# Tuning an antibody Fv against a bacterial addiction module antitoxin

The target is a bacterial protein annotated as an addiction module antitoxin, possibly just one domain of it.

Target sequence: MSHKVELTPKAEKYLKSMPKKFARQIIGKLELLGENPRPRGCKKIKADKERFRIHSGNYRIIYEVRDNVLLVLVIRIDHRQGVYKRHIRSIT

Starting antibody Fv: VH: QVQLVESGGGLVQPGGSLRLSCAASGLTLSSYYMNWVRQAPGKGLEWVSVILLAGIEYYADSVKGRFTISRHNSKNTLYLEMNSLRPEDTAVYYCARNRGVGSTPFDVWGQGTTVTVSS VL: DIQLTQSPSSLSASVGDRVTITCQASQDIDDELNWYQQKPGKAPKLLIYDTSKLHTGVPSRFSASGSGTDFTFTISSLQPEDIATYYCQHEPNYNLFNYTFGGGTKVEIK

Backbone model:
Amino acid sequence: MSHKVELTPKAEKYLKSMPKKFARQIIGKLELLGENPRPRGCKKIKADKERFRIHSGNYRIIYEVRDNVLLVLVIRIDHRQGVYKRHIRSIT
Amino acid sequence: QVQLVESGGGLVQPGGSLRLSCAASGLTLSSYYMNWVRQAPGKGLEWVSVILLAGIEYYADSVKGRFTISRHNSKNTLYLEMNSLRPEDTAVYYCARNRGVGSTPFDVWGQGTTVTVSS
Amino acid sequence: DIQLTQSPSSLSASVGDRVTITCQASQDIDDELNWYQQKPGKAPKLLIYDTSKLHTGVPSRFSASGSGTDFTFTISSLQPEDIATYYCQHEPNYNLFNYTFGGGTKVEIK
Repeated sequence: MSHKVELTPKAEKYLKSMPKKFARQIIGKLELLGENPRPRGCKKIKADKERFRIHSGNYRIIYEVRDNVLLVLVIRIDHRQGVYKRHIRSIT
Repeated sequence: QVQLVESGGGLVQPGGSLRLSCAASGLTLSSYYMNWVRQAPGKGLEWVSVILLAGIEYYADSVKGRFTISRHNSKNTLYLEMNSLRPEDTAVYYCARNRGVGSTPFDVWGQGTTVTVSS
Repeated sequence: DIQLTQSPSSLSASVGDRVTITCQASQDIDDELNWYQQKPGKAPKLLIYDTSKLHTGVPSRFSASGSGTDFTFTISSLQPEDIATYYCQHEPNYNLFNYTFGGGTKVEIK
């Protein structure tokens, strides 16, 4: 049973602002959410809203699952903030 | 044998609406990035819209807010719903397949359906 | 926005001639350029993708090369069935799925 994946305007704008190579990797992961909204490695972050997070490299994807209407809503995409001790942005 | 066949074109007045269809045989539409590309009379090719595997949609700026791409998986049919049509939307409309991320050429095309927007 | 300028806009050549068409990008697009053939009254057909890779079933007389901003498409020996308009096409690096086509080059037999 496939879910439709939609992006908020904020998530779409962020995706369009990043290098195409990384954006394509993220889009590949978003498409997998259509087939499996709760993939291995996802983490639930808000119990009452069915919100989850997954990663693509140093990018974090926050999304909400609405099973009753077969929808995955991508709320936000941002860069991981857990690097105060070092900046580990590698170019590859 | 892979085939895409467009239909639903016709003559419409400015401000009108029209829905185009693209029926697929020999391929499952939901396995590919499906596109609409148009060609005004005597002009070159212009990309219009794409729908991805999971239903993510993108639009050319010239049609954003007026056109809606969609598909019906059980009918294996792609749609383009066109509203608030303008004379500059007059064109042959093609549906075209692209295999997705990585190589993104349009490797399968339909024969097109003609939309004329004229008062 | 990236613009693609094809040269020439039209040409006439004899059967057997070598035909060369250029496509110039307004900025560096690396190797992300495709070529299509459109015969009169027909839909476009993919010939070459990713600058130089021949699509399945395309005759070896078609070739292409280039990088950065300057790209070349060649028919080594023009045949009567090659009468068509040829288009280059690019997906811009920064604006996903915002495909850009060149203006086309019409090829005729003289």

The site spans a strand carrying K4, V5 and L7, and a helical surface that includes basic K16, K20 and R24, hydrophobic I27 and L30, and acidic E31. Target residues have no prefix, while H: and L: mark the binder's heavy and light chains. Numbering is sequential along each chain.

At the start, CDR-H2 lies against the strand and E31, while light-chain glutamates pair with K20 and R24. Every structure and effect described here is a prediction, with no binding measurement behind it.

## 1. H:Y33→N

The swap H:Y33→N ranks worse than the starting design. This CDR-H1 tyrosine rests against E31 and hydrogen-bonds to it. Asparagine is also polar but may be too short to do the same job, although the variant yields no reliable pose to check this against.

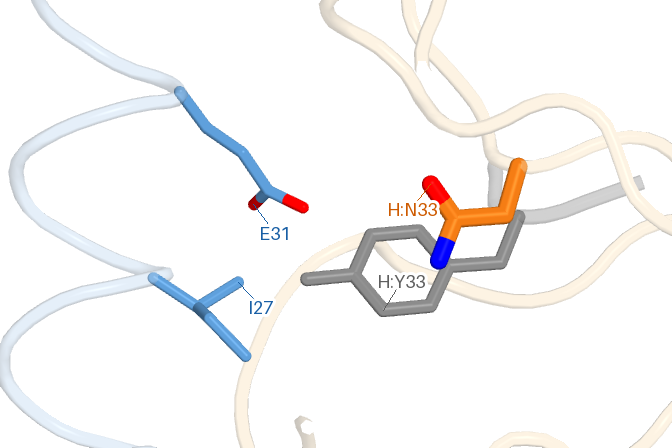
H:Y33→N near target I27 and E31, with the old side chain gray, the new one orange and target residues blue. Only one of the repeated predictions is pictured each time, with dashes for its possible hydrogen bonds; some don't hold up in repeat predictions, and the text doesn't count them.

## 2. L:Y94→G

L:Y94→G leaves the ranking about level and is not kept. Tyrosine and glycine alike only graze K16 from this CDR-L3 position, so the ring seems to add little in this pose. Nearby, L:E91 loses its backbone hydrogen bond to K20 without evident cost.

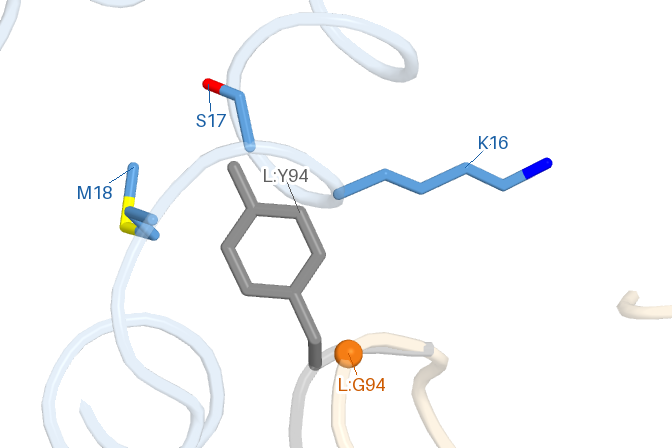
L:Y94→G beside target K16, S17 and M18.

## 3. H:V101→P

The predicted effect of H:V101→P is negative. The valine, in CDR-H3, has no lasting contact with the target, and the variant cannot be placed with confidence. Contacts do not explain the loss, though proline may distort the loop by restricting its backbone.

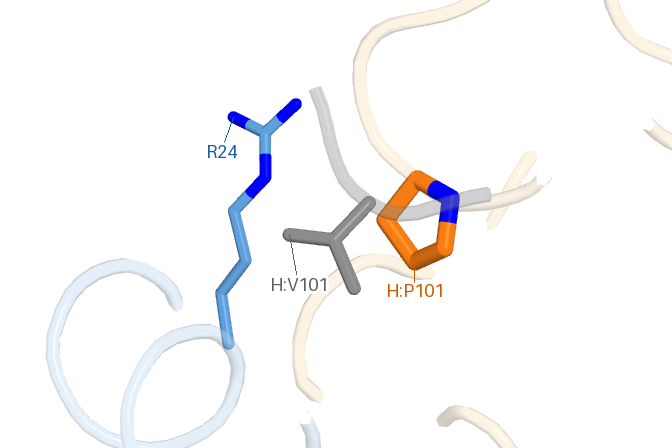
H:V101→P with target R24.

## 4. L:D31→N

L:D31→N is expected to enhance affinity and gives the best design so far. Neither residue makes steady contact with the target from this CDR-L1 position. The swap removes a negative charge while keeping nearly the same shape, so any benefit is presumably indirect.

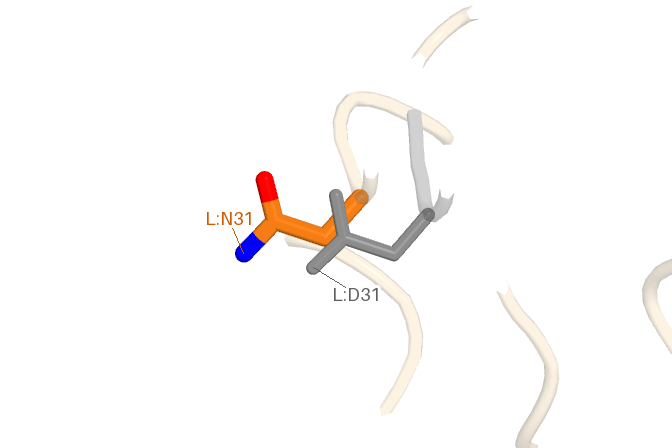
L:D31→N, with no target residue close enough to draw.

## 5. H:G102→W

With H:G102→W, the design is far less likely to bind, by the model. The CDR-H3 glycine has no stable target contact, and no dependable pose emerges with tryptophan. The large ring plausibly needs more room than this spot offers.

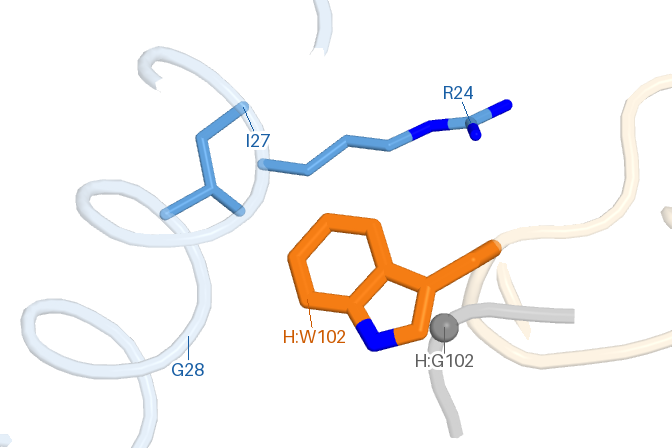
H:G102→W near target R24, I27 and G28.

## 6. H:L53→G/L:N95→D

The pair H:L53→G/L:N95→D ranks far worse than the best design so far. Beforehand, H:L53 sits against E31 and makes a backbone hydrogen bond to it, while L:N95 only brushes K16. The variant's placement is uncertain. Glycine removes the leucine's packing surface and may loosen CDR-H2, but the two swaps cannot be judged separately.

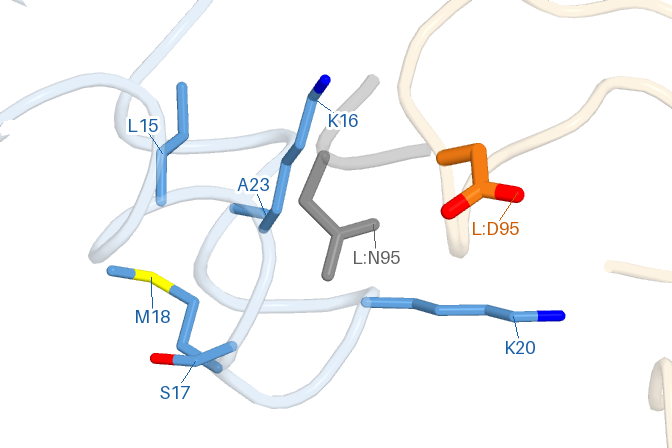
L:N95→D, laid onto the earlier design's pose, among target residues including L15, K16 and K20.

## 7. L:P92→Q

L:P92→Q is expected to make a much stronger binder, and it is carried forward with L:D31→N. In the design it replaces, the proline has no persistent target contact, and glutamine itself only skims K20.

The larger changes lie elsewhere. L:N95 gains a backbone-to-backbone hydrogen bond with K16, H:L52 moves its packing from E31 to I27, and H:Y33 loses its hydrogen bond to E31. Removing proline's constraint may let CDR-L3, and with it the whole Fv, settle differently on the helical surface.

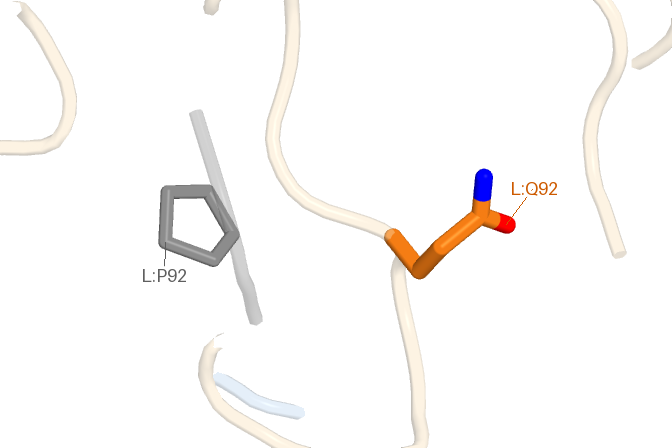
L:P92→Q, with the old binder laid onto the new pose and no target residue near enough to draw.

## 8. L:N93→D

L:N93→D is expected to reduce affinity sharply. Asparagine forms a backbone-to-backbone hydrogen bond with K20, and aspartate keeps it while adding a salt bridge to the same lysine. These contacts do not account for the drop. Perhaps another carboxylate is costly where L:E32 and L:E91 already supply negative charge.

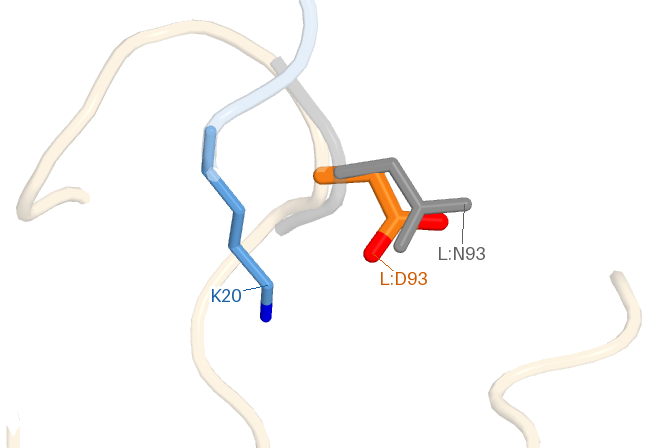
L:N93→D beside target K20.

## 9. L:F97→G

L:F97→G has a strongly negative predicted effect. Neither residue holds a steady target contact here, yet the pose shifts. Packing is lost between H:L52 and I27, H:Y58 and K16, and L:Y94 and S17. Because the losses span both chains, the phenylalanine probably helps brace the binding loops.

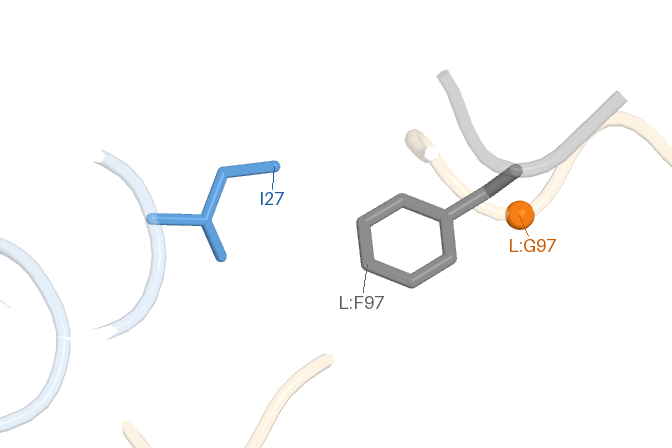
L:F97→G with target I27.

## 10. H:G55→V

After H:G55→V, the design ranks far worse. The CDR-H2 glycine lightly touches K4 and V5. Valine presses against K4, but the salt bridge from H:E57 to that lysine disappears. A branched side chain may disturb the loop's close fit to the strand, costing more than its packing returns.

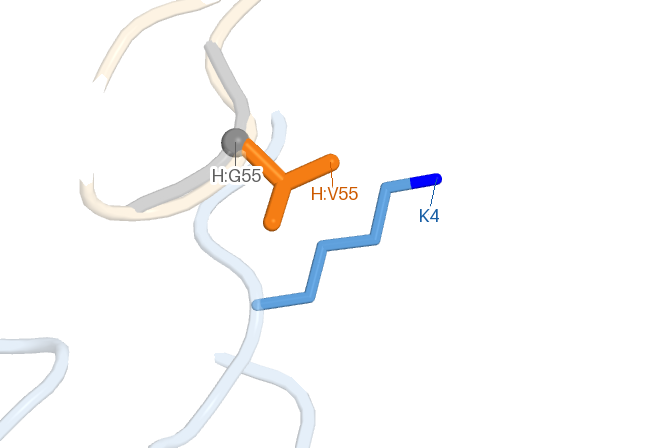
H:G55→V beside target K4.

## 11. H:I56→Y/L:E32→D

H:I56→Y/L:E32→D is expected to give a much weaker binder. H:I56 nestles against V5 and L7, and L:E32 forms salt bridges with K20, K21 and R24. The variant has no trustworthy pose. Tyrosine may crowd the hydrophobic patch, or the shorter aspartate may fall short of the basic one, and this trial cannot tell which matters.

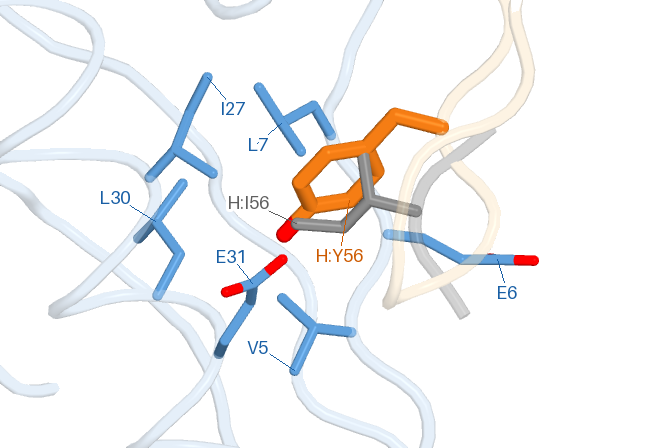
H:I56→Y among target residues including V5, L7, I27 and L30.

## 12. H:Y58→F/L:L96→I

For H:Y58→F/L:L96→I the predicted effect is positive, and both swaps join the best design so far. The CDR-H2 tyrosine hydrogen-bonds to E12 and lies against E12 and K16. Phenylalanine gives up that bond, keeps the packing and also reaches L7, L15 and I27. In CDR-L3, leucine contacts K20, A23, R24 and I27, whereas isoleucine contacts L15, A23 and R24.

Elsewhere, H:G55 gains a backbone hydrogen bond to K4, and framework H:K64 gains a salt bridge with E12. Losing the hydroxyl may let the ring settle among hydrophobic residues as the isoleucine makes room, but neither swap can be credited alone.

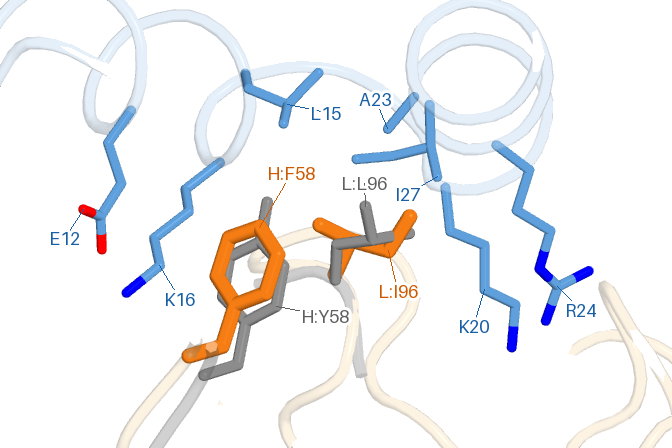
H:Y58→F/L:L96→I with target E12, L15, K16, K20, A23, R24 and I27.

## 13. H:Y59→V

H:Y59→V is predicted to be roughly neutral and is not adopted. Both side chains make only glancing contact with K16, which suggests that this CDR-H2 position is peripheral. The backbone hydrogen bond between H:G55 and K4 is lost with no clear penalty.

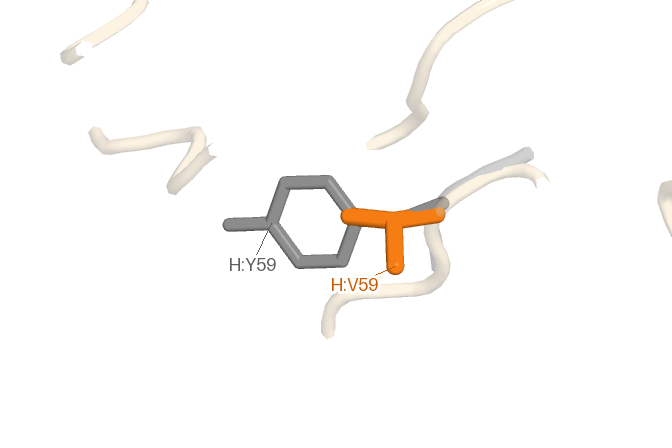
H:Y59→V, with no target residue within drawing distance.

## 14. L:F97→I

By the model, L:F97→I makes binding less likely. The phenylalanine now rests on I27, a contact that isoleucine does not maintain. H:L52 also leaves I27, and H:F58 leaves L15 and K16, although L:I96 picks up K16. As with glycine here, the disturbance reaches the heavy chain, suggesting that the ring's size and shape matter beyond its hydrophobicity.

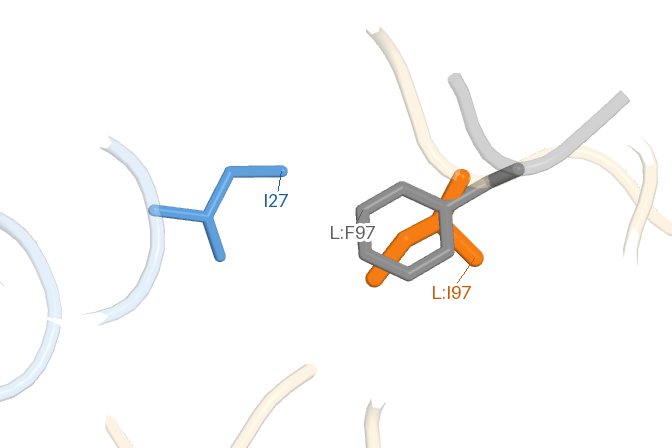
L:F97→I with target I27.

## 15. H:G102→D

H:G102→D ranks about the same, so glycine stays. Both residues merely graze R24, and aspartate forms no salt bridge with it. Set beside the tryptophan result, this suggests that the position accepts a small side chain but not a bulky one.

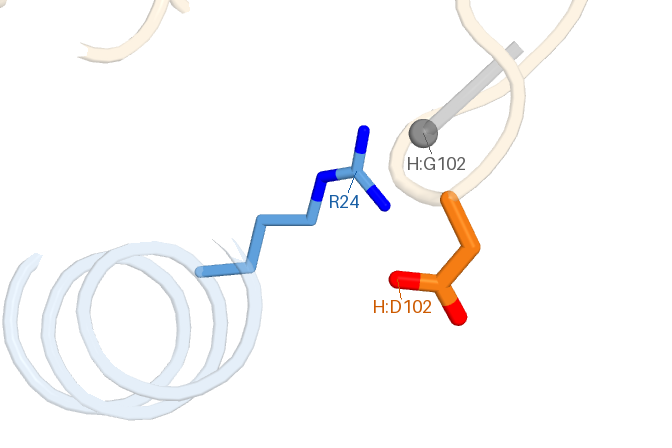
H:G102→D near target R24.

## 16. L:N95→R

L:N95→R is expected to leave affinity essentially unchanged and is not kept. Asparagine's backbone hydrogen-bonds to the backbone of K16, whereas arginine has only marginal contact with that residue. The contacts leave open why losing the bond costs so little.

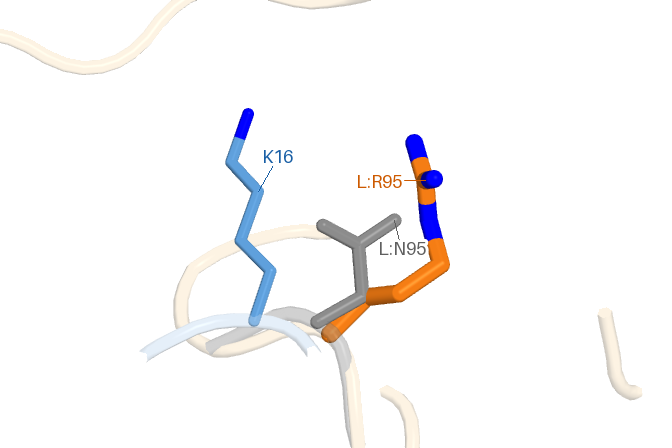
L:N95→R beside target K16.

## The overall best design

The overall best design carries H:Y58→F/L:D31→N/L:P92→Q/L:L96→I. It ranks far better than the start, and its interface is predicted with confidence.

Final sequence: VH: QVQLVESGGGLVQPGGSLRLSCAASGLTLSSYYMNWVRQAPGKGLEWVSVILLAGIEFYADSVKGRFTISRHNSKNTLYLEMNSLRPEDTAVYYCARNRGVGSTPFDVWGQGTTVTVSS VL: DIQLTQSPSSLSASVGDRVTITCQASQDIDNELNWYQQKPGKAPKLLIYDTSKLHTGVPSRFSASGSGTDFTFTISSLQPEDIATYYCQHEQNYNIFNYTFGGGTKVEIK

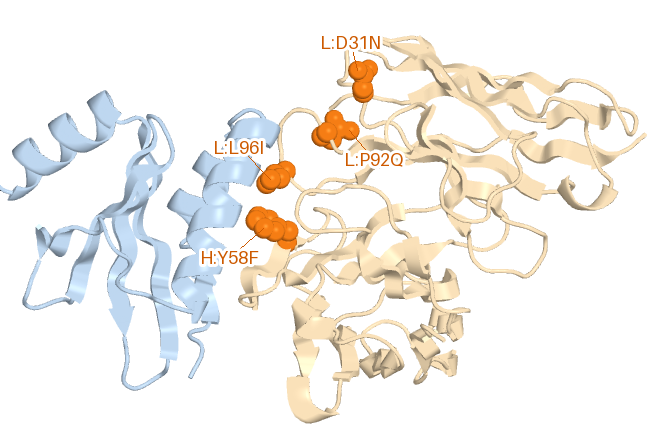
The whole final complex, with the target pale blue, the binder pale orange and side chains that differ from the start as orange spheres.

## What this target wants from a binder

Along the strand, the predictions favor a close-fitting CDR-H2. H:A54 pairs its backbone with V5, H:G55 stays small, and acidic H:E57 meets K4. Hydrophobic side chains cover the adjoining surface: H:I56 on V5, L7 and L30, H:F58 on L7, L15 and I27, and H:L52 and aromatic L:F97 on I27. H:L53 lies against E31.

At the basic patch around K20 and R24, the predictions favor acidic L:D30, L:E32 and L:E91, with neutral asparagines at L:N31 and L:N93. CDR-L3 fares better with L:Q92 than with proline, and its backbone bonds to K16 and K20 while L:I96 covers L15 and A23.

The predictions argue against bulk at H:G55 or H:G102, proline at H:V101, asparagine at H:Y33 and smaller side chains at L:F97. They also disfavor aspartate at L:N93, even though it adds a salt bridge.